# Shaping a minibinder against a bacterial HMA domain

Let's begin with a histidine. It sat in a loop of our target, a bacterial HMA (heavy-metal-associated) domain-containing protein, directly before a pair of closely spaced cysteines. From there the site ran along a helix bearing both hydrophobic and positively charged side chains, and across to a loop with a methionine and a proline.

Here is the target sequence: MNTQIIYITGTHCPACKKLIERKISGINNVISVSVDFETGETIIESKRPIEKAEINLSLEGMPYEQKD

And here is the starting design, a 93-residue minibinder: GVLMEIYRLVEEEDPSVGSFMFFVVYEFENEGERAAERVARELREDMSRREVLRRLERMIRILRRLSRRYPRYRRDIRRYIRYAERVYRFVAQ

This is the structural model for those sequences.
Amino acid sequence: MNTQIIYITGTHCPACKKLIERKISGINNVISVSVDFETGETIIESKRPIEKAEINLSLEGMPYEQKD
Amino acid sequence: GVLMEIYRLVEEEDPSVGSFMFFVVYEFENEGERAAERVARELREDMSRREVLRRLERMIRILRRLSRRYPRYRRDIRRYIRYAERVYRFVAQ
Repeated sequence: MNTQIIYITGTHCPACKKLIERKISGINNVISVSVDFETGETIIESKRPIEKAEINLSLEGMPYEQKD
Repeated sequence: GVLMEIYRLVEEEDPSVGSFMFFVVYEFENEGERAAERVARELREDMSRREVLRRLERMIRILRRLSRRYPRYRRDIRRYIRYAERVYRFVAQ
């Protein structure tokens, strides 16, 4: 079981968390996603480490970008 | 896309309204007119009725100003305002 903490920019509204959680949850082997829209802190629980590229692809076309 | 272009203009005026608008418009563009009730319900999960209505009013005000200033977006902005008005009706009832 893997836990990752990432930070996503562009989250200025509670509704943003819903979109981001839905998109990242669609990545294979992701179990749960929790976004704090105020800080951008995103906690991902998964069966394997999730690559930055997979996360970036899931957020494509939206104003949300992964930091570092 | 046109949504991202308009989003950036709204964000420059008010980042929280920009993000809010993006959510509303994105859901309507993907689900069509059926999105109104679900969007209203989801917004109310995190915001009071008054807060949602106030945010929708600000979204519409900003979009109307942008429509006058940027004629090339007028058609898309009118559509976005209609989405906001649909959500408003569900929240206000």

Every structure and every verdict on binding here came from computation, with nothing measured at the bench. Each variant was built on the best design up to that point, which I'll call the reference, and was compared with it. All mutations were in the binder.

## The charged edge and the hydrophobic patch

The first variant, E27V/D46W, came out behind in the prediction. In the reference, Glu27 on binder helix 2 formed a salt bridge with target Arg22, while Asp46 on helix 3 paired with target Lys18 and rested against Pro14. Valine found no steady partner. Tryptophan lay against target Pro14 and Ala15 but had no charge to offer the lysine, and binder Ser19 also lost its contact with target His12. Removing acids opposite a basic surface may have been the cost, though we can't divide the blame between the mutations.

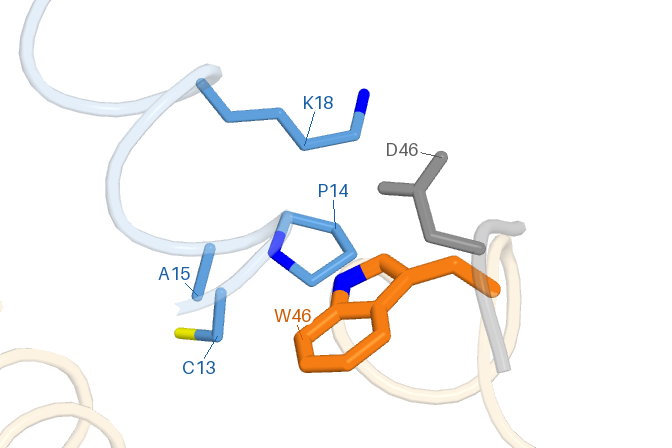
The D46W mutation is shown near target Cys13, Pro14, Ala15 and Lys18, with the old side chain in gray, the new one in orange and target residues in blue. Each close-up shows one of several predicted models, with close polar atoms joined by dashes; some don't hold up in repeat predictions, and the text doesn't count them.

R34E, on helix 3, was predicted to be neutral. Neither the arginine nor the glutamate held a steady contact with the target, which probably explains why even a charge reversal made so little difference. The starting design remained the reference.

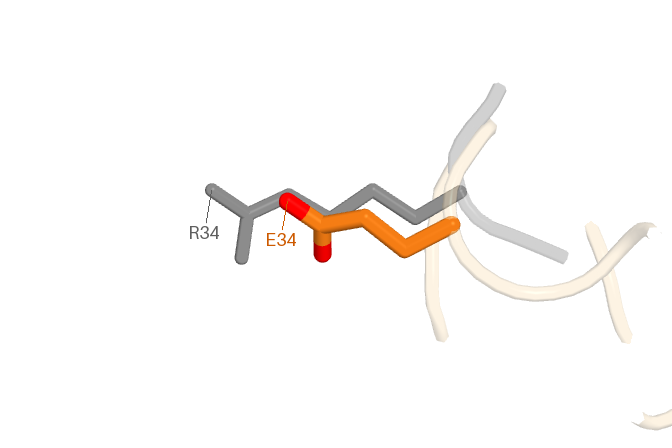
The R34E mutation is shown, with no target residue near enough to draw.

With F22V, on helix 2, the predicted effect was deleterious. The binder's phenylalanine had spread across a hydrophobic patch made of target Leu19, Met62 and Pro63, whereas valine only grazed Leu19. Elsewhere, binder Met4 picked up target Gly61, and binder Ser19 let go of target His12. I'd infer that a short, branched side chain lacked the reach for this patch, however hydrophobic it was.

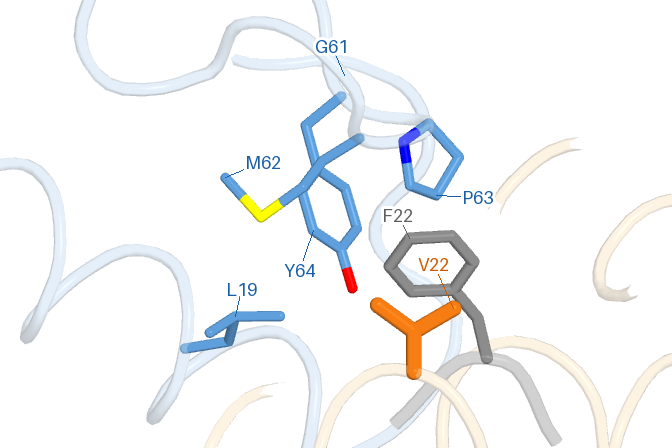
Here F22V appears with target Leu19, Gly61, Met62, Pro63 and Tyr64.

## The histidine loop and the adjoining helix

P15D, on helix 2, came out level with the reference in the prediction. Aspartate leaned against target His12 as proline had, and binder Ser19 gained a contact with target Cys13. The histidine apparently accepted quite different neighbors at this position. The proline stayed.

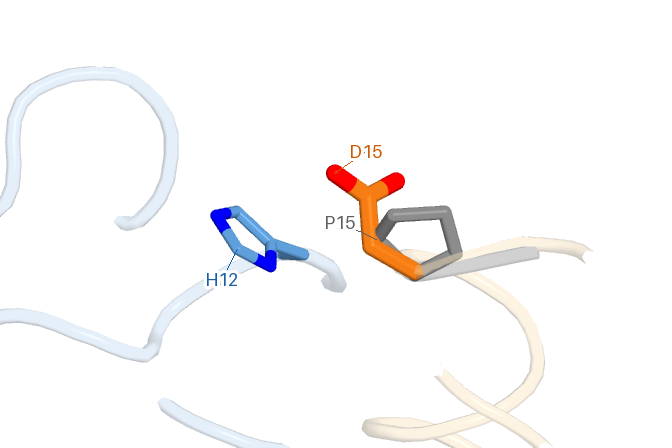
The P15D mutation is drawn beside target His12.

Next came E27N/E42R, spanning helices 2 and 3, and it was predicted to be deleterious. In the reference, binder Glu27 paired with target Arg22, and binder Glu42 lay along target Lys18. The variant could not be placed reliably on the target, so I have no new contacts to describe. An arginine facing that basic helix could have been repelled, but this is only a chemical guess about one half of a double mutation.

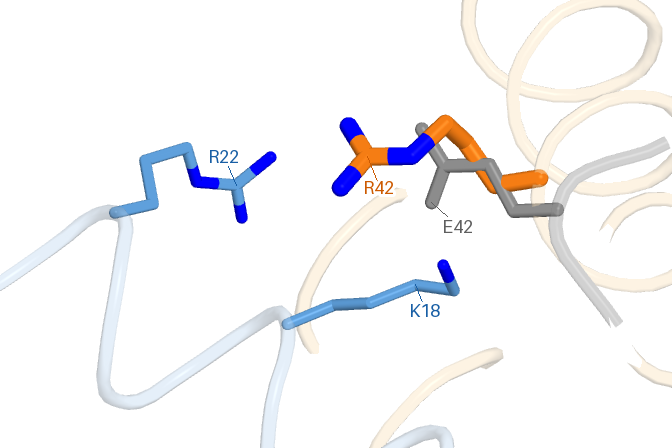
This view shows E42R with target Lys18 and Arg22.

The variant S16T/F20Y, with both mutations on helix 2, came out ahead in the prediction. Binder Ser16 had brushed target His12 and Cys13, and threonine brushed only Cys13. At position 20, phenylalanine had rested on target Cys13, and tyrosine kept that contact while extending to Ala15. Binder Phe23 also gained target Lys18, while binder Ser19 lost target His12. Tyrosine retains an aromatic ring and adds a hydroxyl, and its broader coverage may have helped, although neither mutation was tested alone. Both were carried into the new reference.

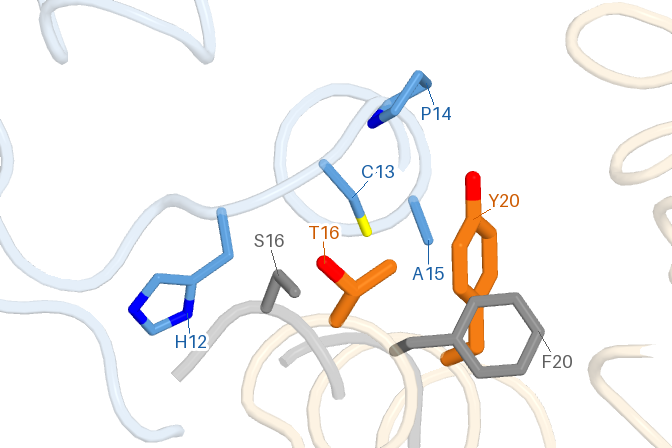
F20Y and S16T are shown together with target His12, Cys13, Pro14 and Ala15.

## Across the hydrophobic patch and its polar borders

Back at position 22, F22M was neutral in the prediction and was not kept. Methionine held on to target Leu19 but gave up the ring's contacts with Met62 and Pro63. Around it, binder Thr16 settled against target Cys13, binder Tyr26 against target Lys23, and binder Glu42 gained a backbone hydrogen bond with target Lys18. In exchange, binder Tyr20 lost target Cys13 and binder Phe23 lost target Ala15. Compare this with valine: a longer, flexible side chain still reached Leu19 properly, and that, along with the surrounding adjustments, may have been enough.

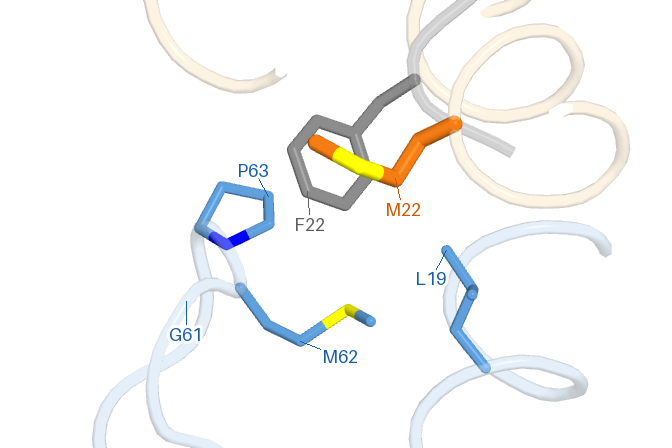
The F22M mutation appears with target Leu19, Gly61, Met62 and Pro63.

E11Q/E42K fell behind the reference in the prediction. On helix 1, glutamine skimmed target His12 just as Glu11 had. On helix 3, lysine stayed against target Lys18 and made a backbone hydrogen bond with it, but the salt bridge from binder Glu42 to target Arg22 was gone. Binder Pro15 gained a backbone hydrogen bond with target His12, and binder Tyr26 and Glu27 pressed against target Lys23 and Arg22, respectively. Meanwhile, binder Tyr20 slipped off target Cys13, and binder Phe23 off target Ala15. A positive charge facing positive charges seems the likeliest problem, though it wasn't isolated.

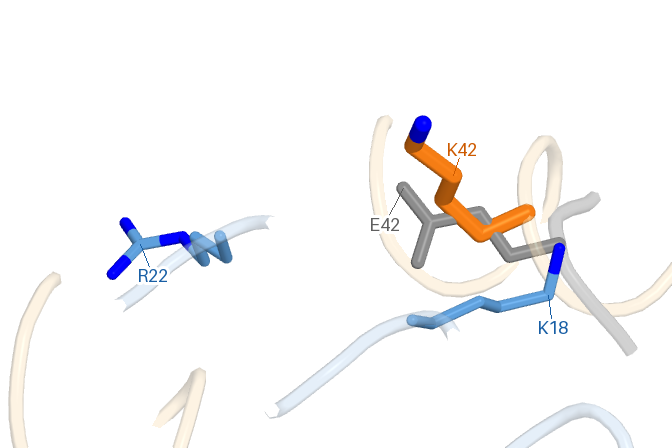
Here E42K is drawn with target Lys18 and Arg22.

For P15T, the prediction showed no real change. Proline made only glancing contact with target His12 in this reference, and threonine sat more firmly against it. As with aspartate earlier, a small polar residue seemed acceptable at this spot on helix 2 without offering an advantage, so the reference stood.

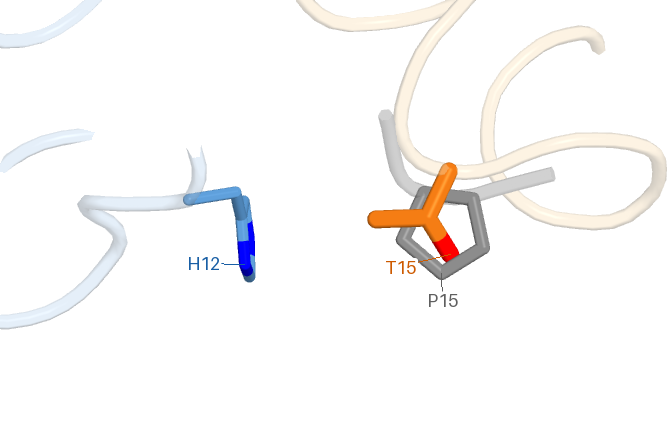
The P15T mutation is shown next to target His12.

The pair M4F/E42D was predicted to be deleterious. On helix 1, phenylalanine met target Met62 and Pro63, as methionine had. On helix 3, aspartate preserved both the contact with target Lys18 and the salt bridge to Arg22. The contacts therefore don't explain the result. A bulkier ring or a shorter acid might have fitted less comfortably, even with the same partners.

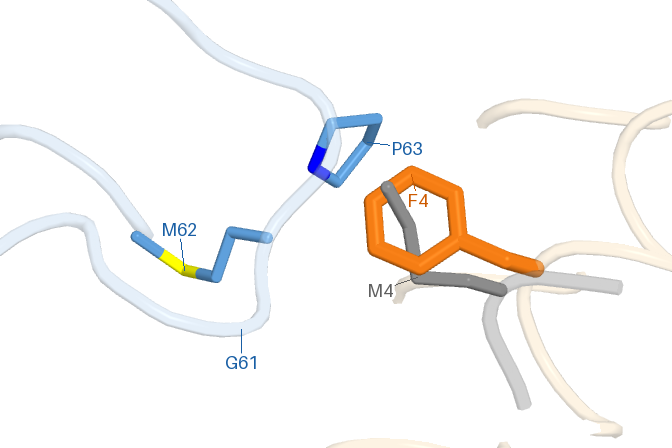
This view shows M4F with target Gly61, Met62 and Pro63.

## The periphery and the cysteine pair

R55Y, out on helix 4, was predicted to be beneficial. Neither arginine nor tyrosine had a lasting contact with the target. Yet over on helix 2, binder Pro15 now nestled against target His12, and binder Ser19 against target Cys13. Perhaps the mutation acted through the binder's own fold, but no direct contact accounts for it. Tyr55 joined Thr16 and Tyr20 in the reference.

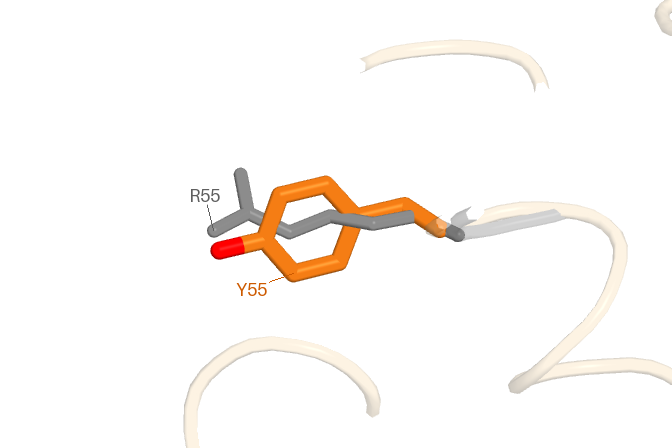
The R55Y mutation appears without target residues, as none lay close enough.

On helix 2, Y20I came out behind in the prediction. Tyrosine had covered target Cys13 and Ala15, while isoleucine scarcely reached either, and binder Ser19 lost Cys13 as well. These small target side chains probably suited a long, flat ring better than a compact group branching close to the backbone. The tyrosine was retained.

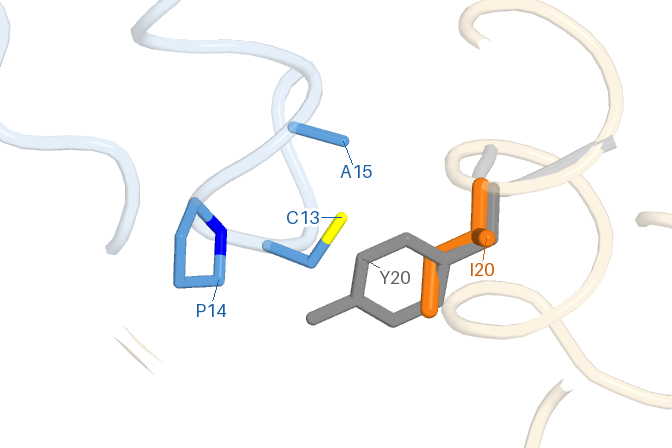
Here Y20I is shown with target Cys13, Pro14 and Ala15.

Then came M4D/Y20F, which was predicted to be strongly deleterious. Binder Met4 had lain against target Met62 and Pro63, but aspartate managed only a faint touch on Gly61. Phenylalanine at position 20 lost target Ala15 and merely brushed Cys13. Binder Thr16 gained a hydrogen bond to the backbone of target His12, and binder Tyr26 and Met47 settled against target Lys23 and Pro14, respectively. However, binder Ser19, Glu42 and Asp46 lost their close fit with target Cys13, Lys18 and Pro14, in that order. Since the starting design also had Phe20, I suspect the charge placed against a hydrophobic loop, but both mutations may have contributed.

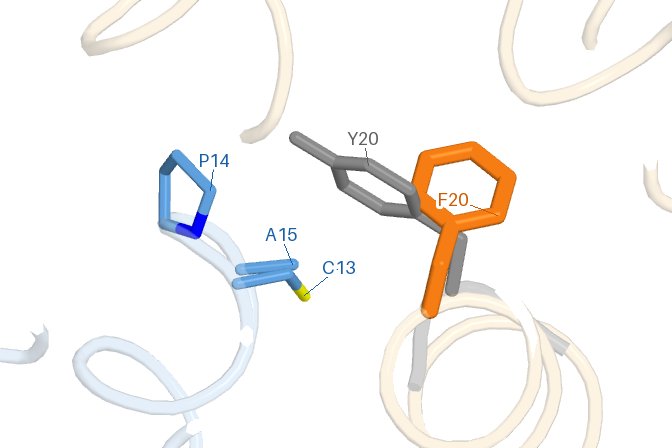
The Y20F mutation is drawn with target Cys13, Pro14 and Ala15.

S19G, within helix 2, came out ahead in the prediction. Serine had made a hydrogen bond to target His12 and rested against Cys13. Glycine made only light contact with target Cys13, Ala15 and Cys16. Notice that a hydrogen bond disappeared, and that glycine usually destabilizes a helix. One reading is that removing the side chain left room for the cysteine region to sit more comfortably, though the contacts alone don't establish that. This variant became the reference.

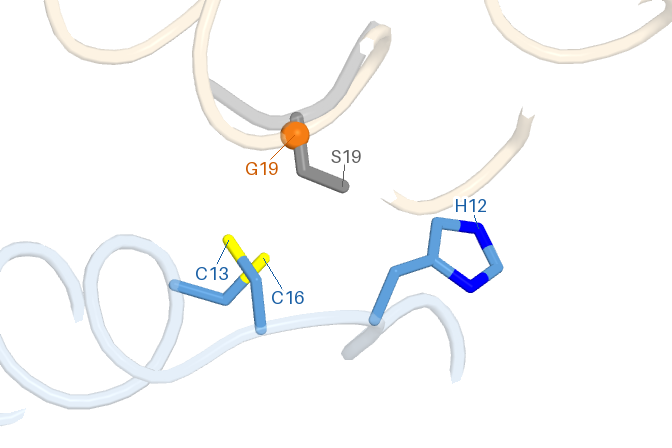
This view shows S19G with target His12, Cys13 and Cys16.

## Around the rim of the interface

E27L, on helix 2, was predicted to be neutral and was not adopted. The glutamate's salt bridge to target Arg22 gave way to a slight touch from leucine. That bridge thus appeared dispensable, possibly because binder Glu42 could also pair with Arg22. It's a reason for caution in blaming position 27 for the earlier double mutations that included it.

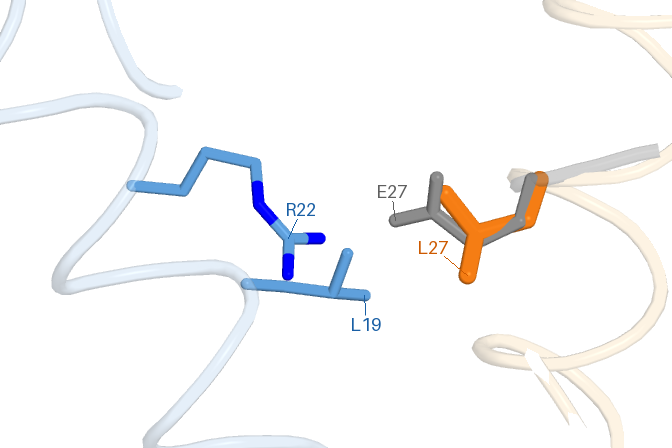
The E27L mutation appears with target Leu19 and Arg22.

M47W, in the loop after helix 3, came out far behind in the prediction. Neither methionine nor tryptophan engaged the target steadily, so the contacts leave this unexplained. The large ring might have disturbed the binder's loop or the acidic helix just before it. Methionine stayed in place.

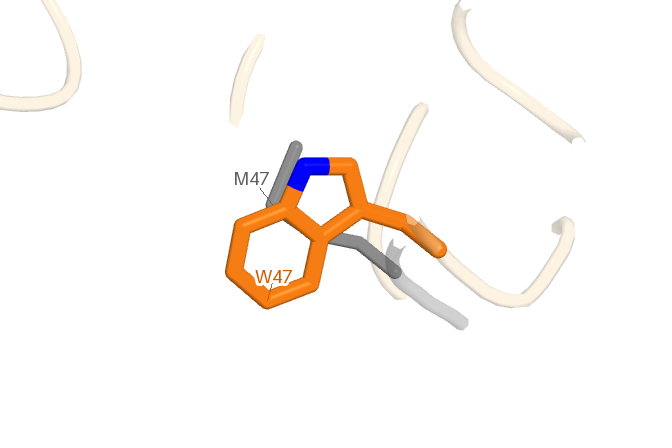
The M47W mutation is shown, with no target residue within drawing range.

On helix 1, Y7I had a strongly deleterious predicted effect. Tyrosine had rested against target Pro63, and isoleucine made no steady contact at all. Binder Phe22 gained target Tyr64, but binder Glu11 lost its hydrogen bond to target His12. Aromatic rings often stack well against proline, and losing that fit may have loosened this whole stretch of helix from the target.

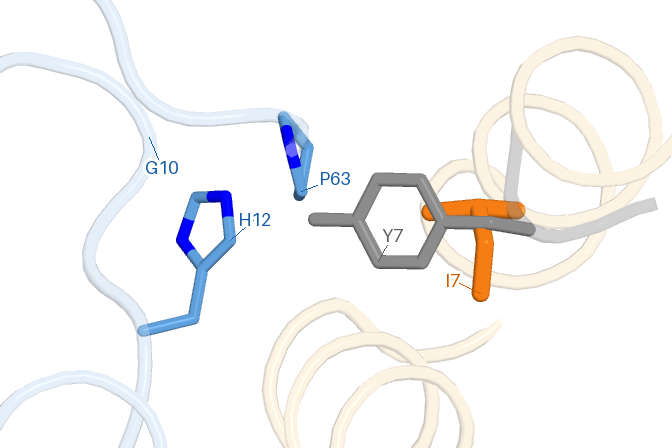
Here Y7I is drawn with target Gly10, His12 and Pro63.

## The interface as a whole

The best design overall was S16T/S19G/F20Y/R55Y, which came out far ahead of the start in the prediction and had a confidently modelled interface.

Its sequence was: GVLMEIYRLVEEEDPTVGGYMFFVVYEFENEGERAAERVARELREDMSRREVLRYLERMIRILRRLSRRYPRYRRDIRRYIRYAERVYRFVAQ

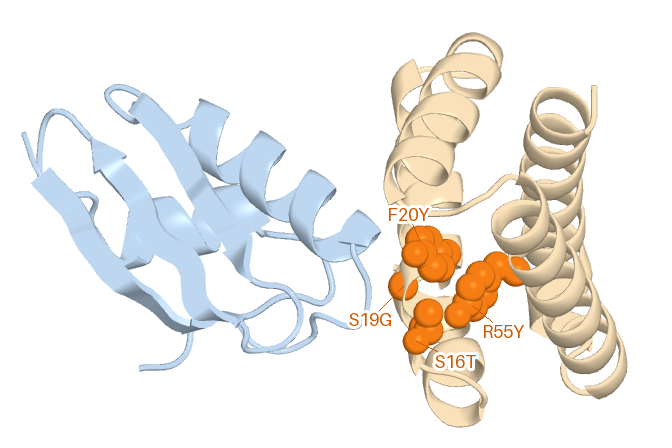
The whole final complex is shown with the target in pale blue, the binder in pale orange and the side chains that differ from the start as orange spheres.

So what did this target want? The predictions favored hydrophobic side chains with reach over target Leu19, Met62 and Pro63. On the binder, that meant methionine at 4, tyrosine at 7, and phenylalanine or methionine at 22, supported by Phe23 and Tyr26, which were never varied. Near the target's cysteines they favored glycine at 19 and tyrosine at 20, which arrived together with threonine at 16. Target His12 was met by binder Glu11 and by a tolerant position 15.

Opposite target Lys18 and Arg22, the favored design kept binder Glu42, Glu45 and Asp46, while position 27 could do without its charge. Away from the interface, the predictions preferred tyrosine to arginine at 55 and methionine to tryptophan at 47. They argued against short, branched replacements for the rings at 7, 20 and 22 and, on the less certain evidence of paired mutations, against an acid at 4 or a positive charge at 42.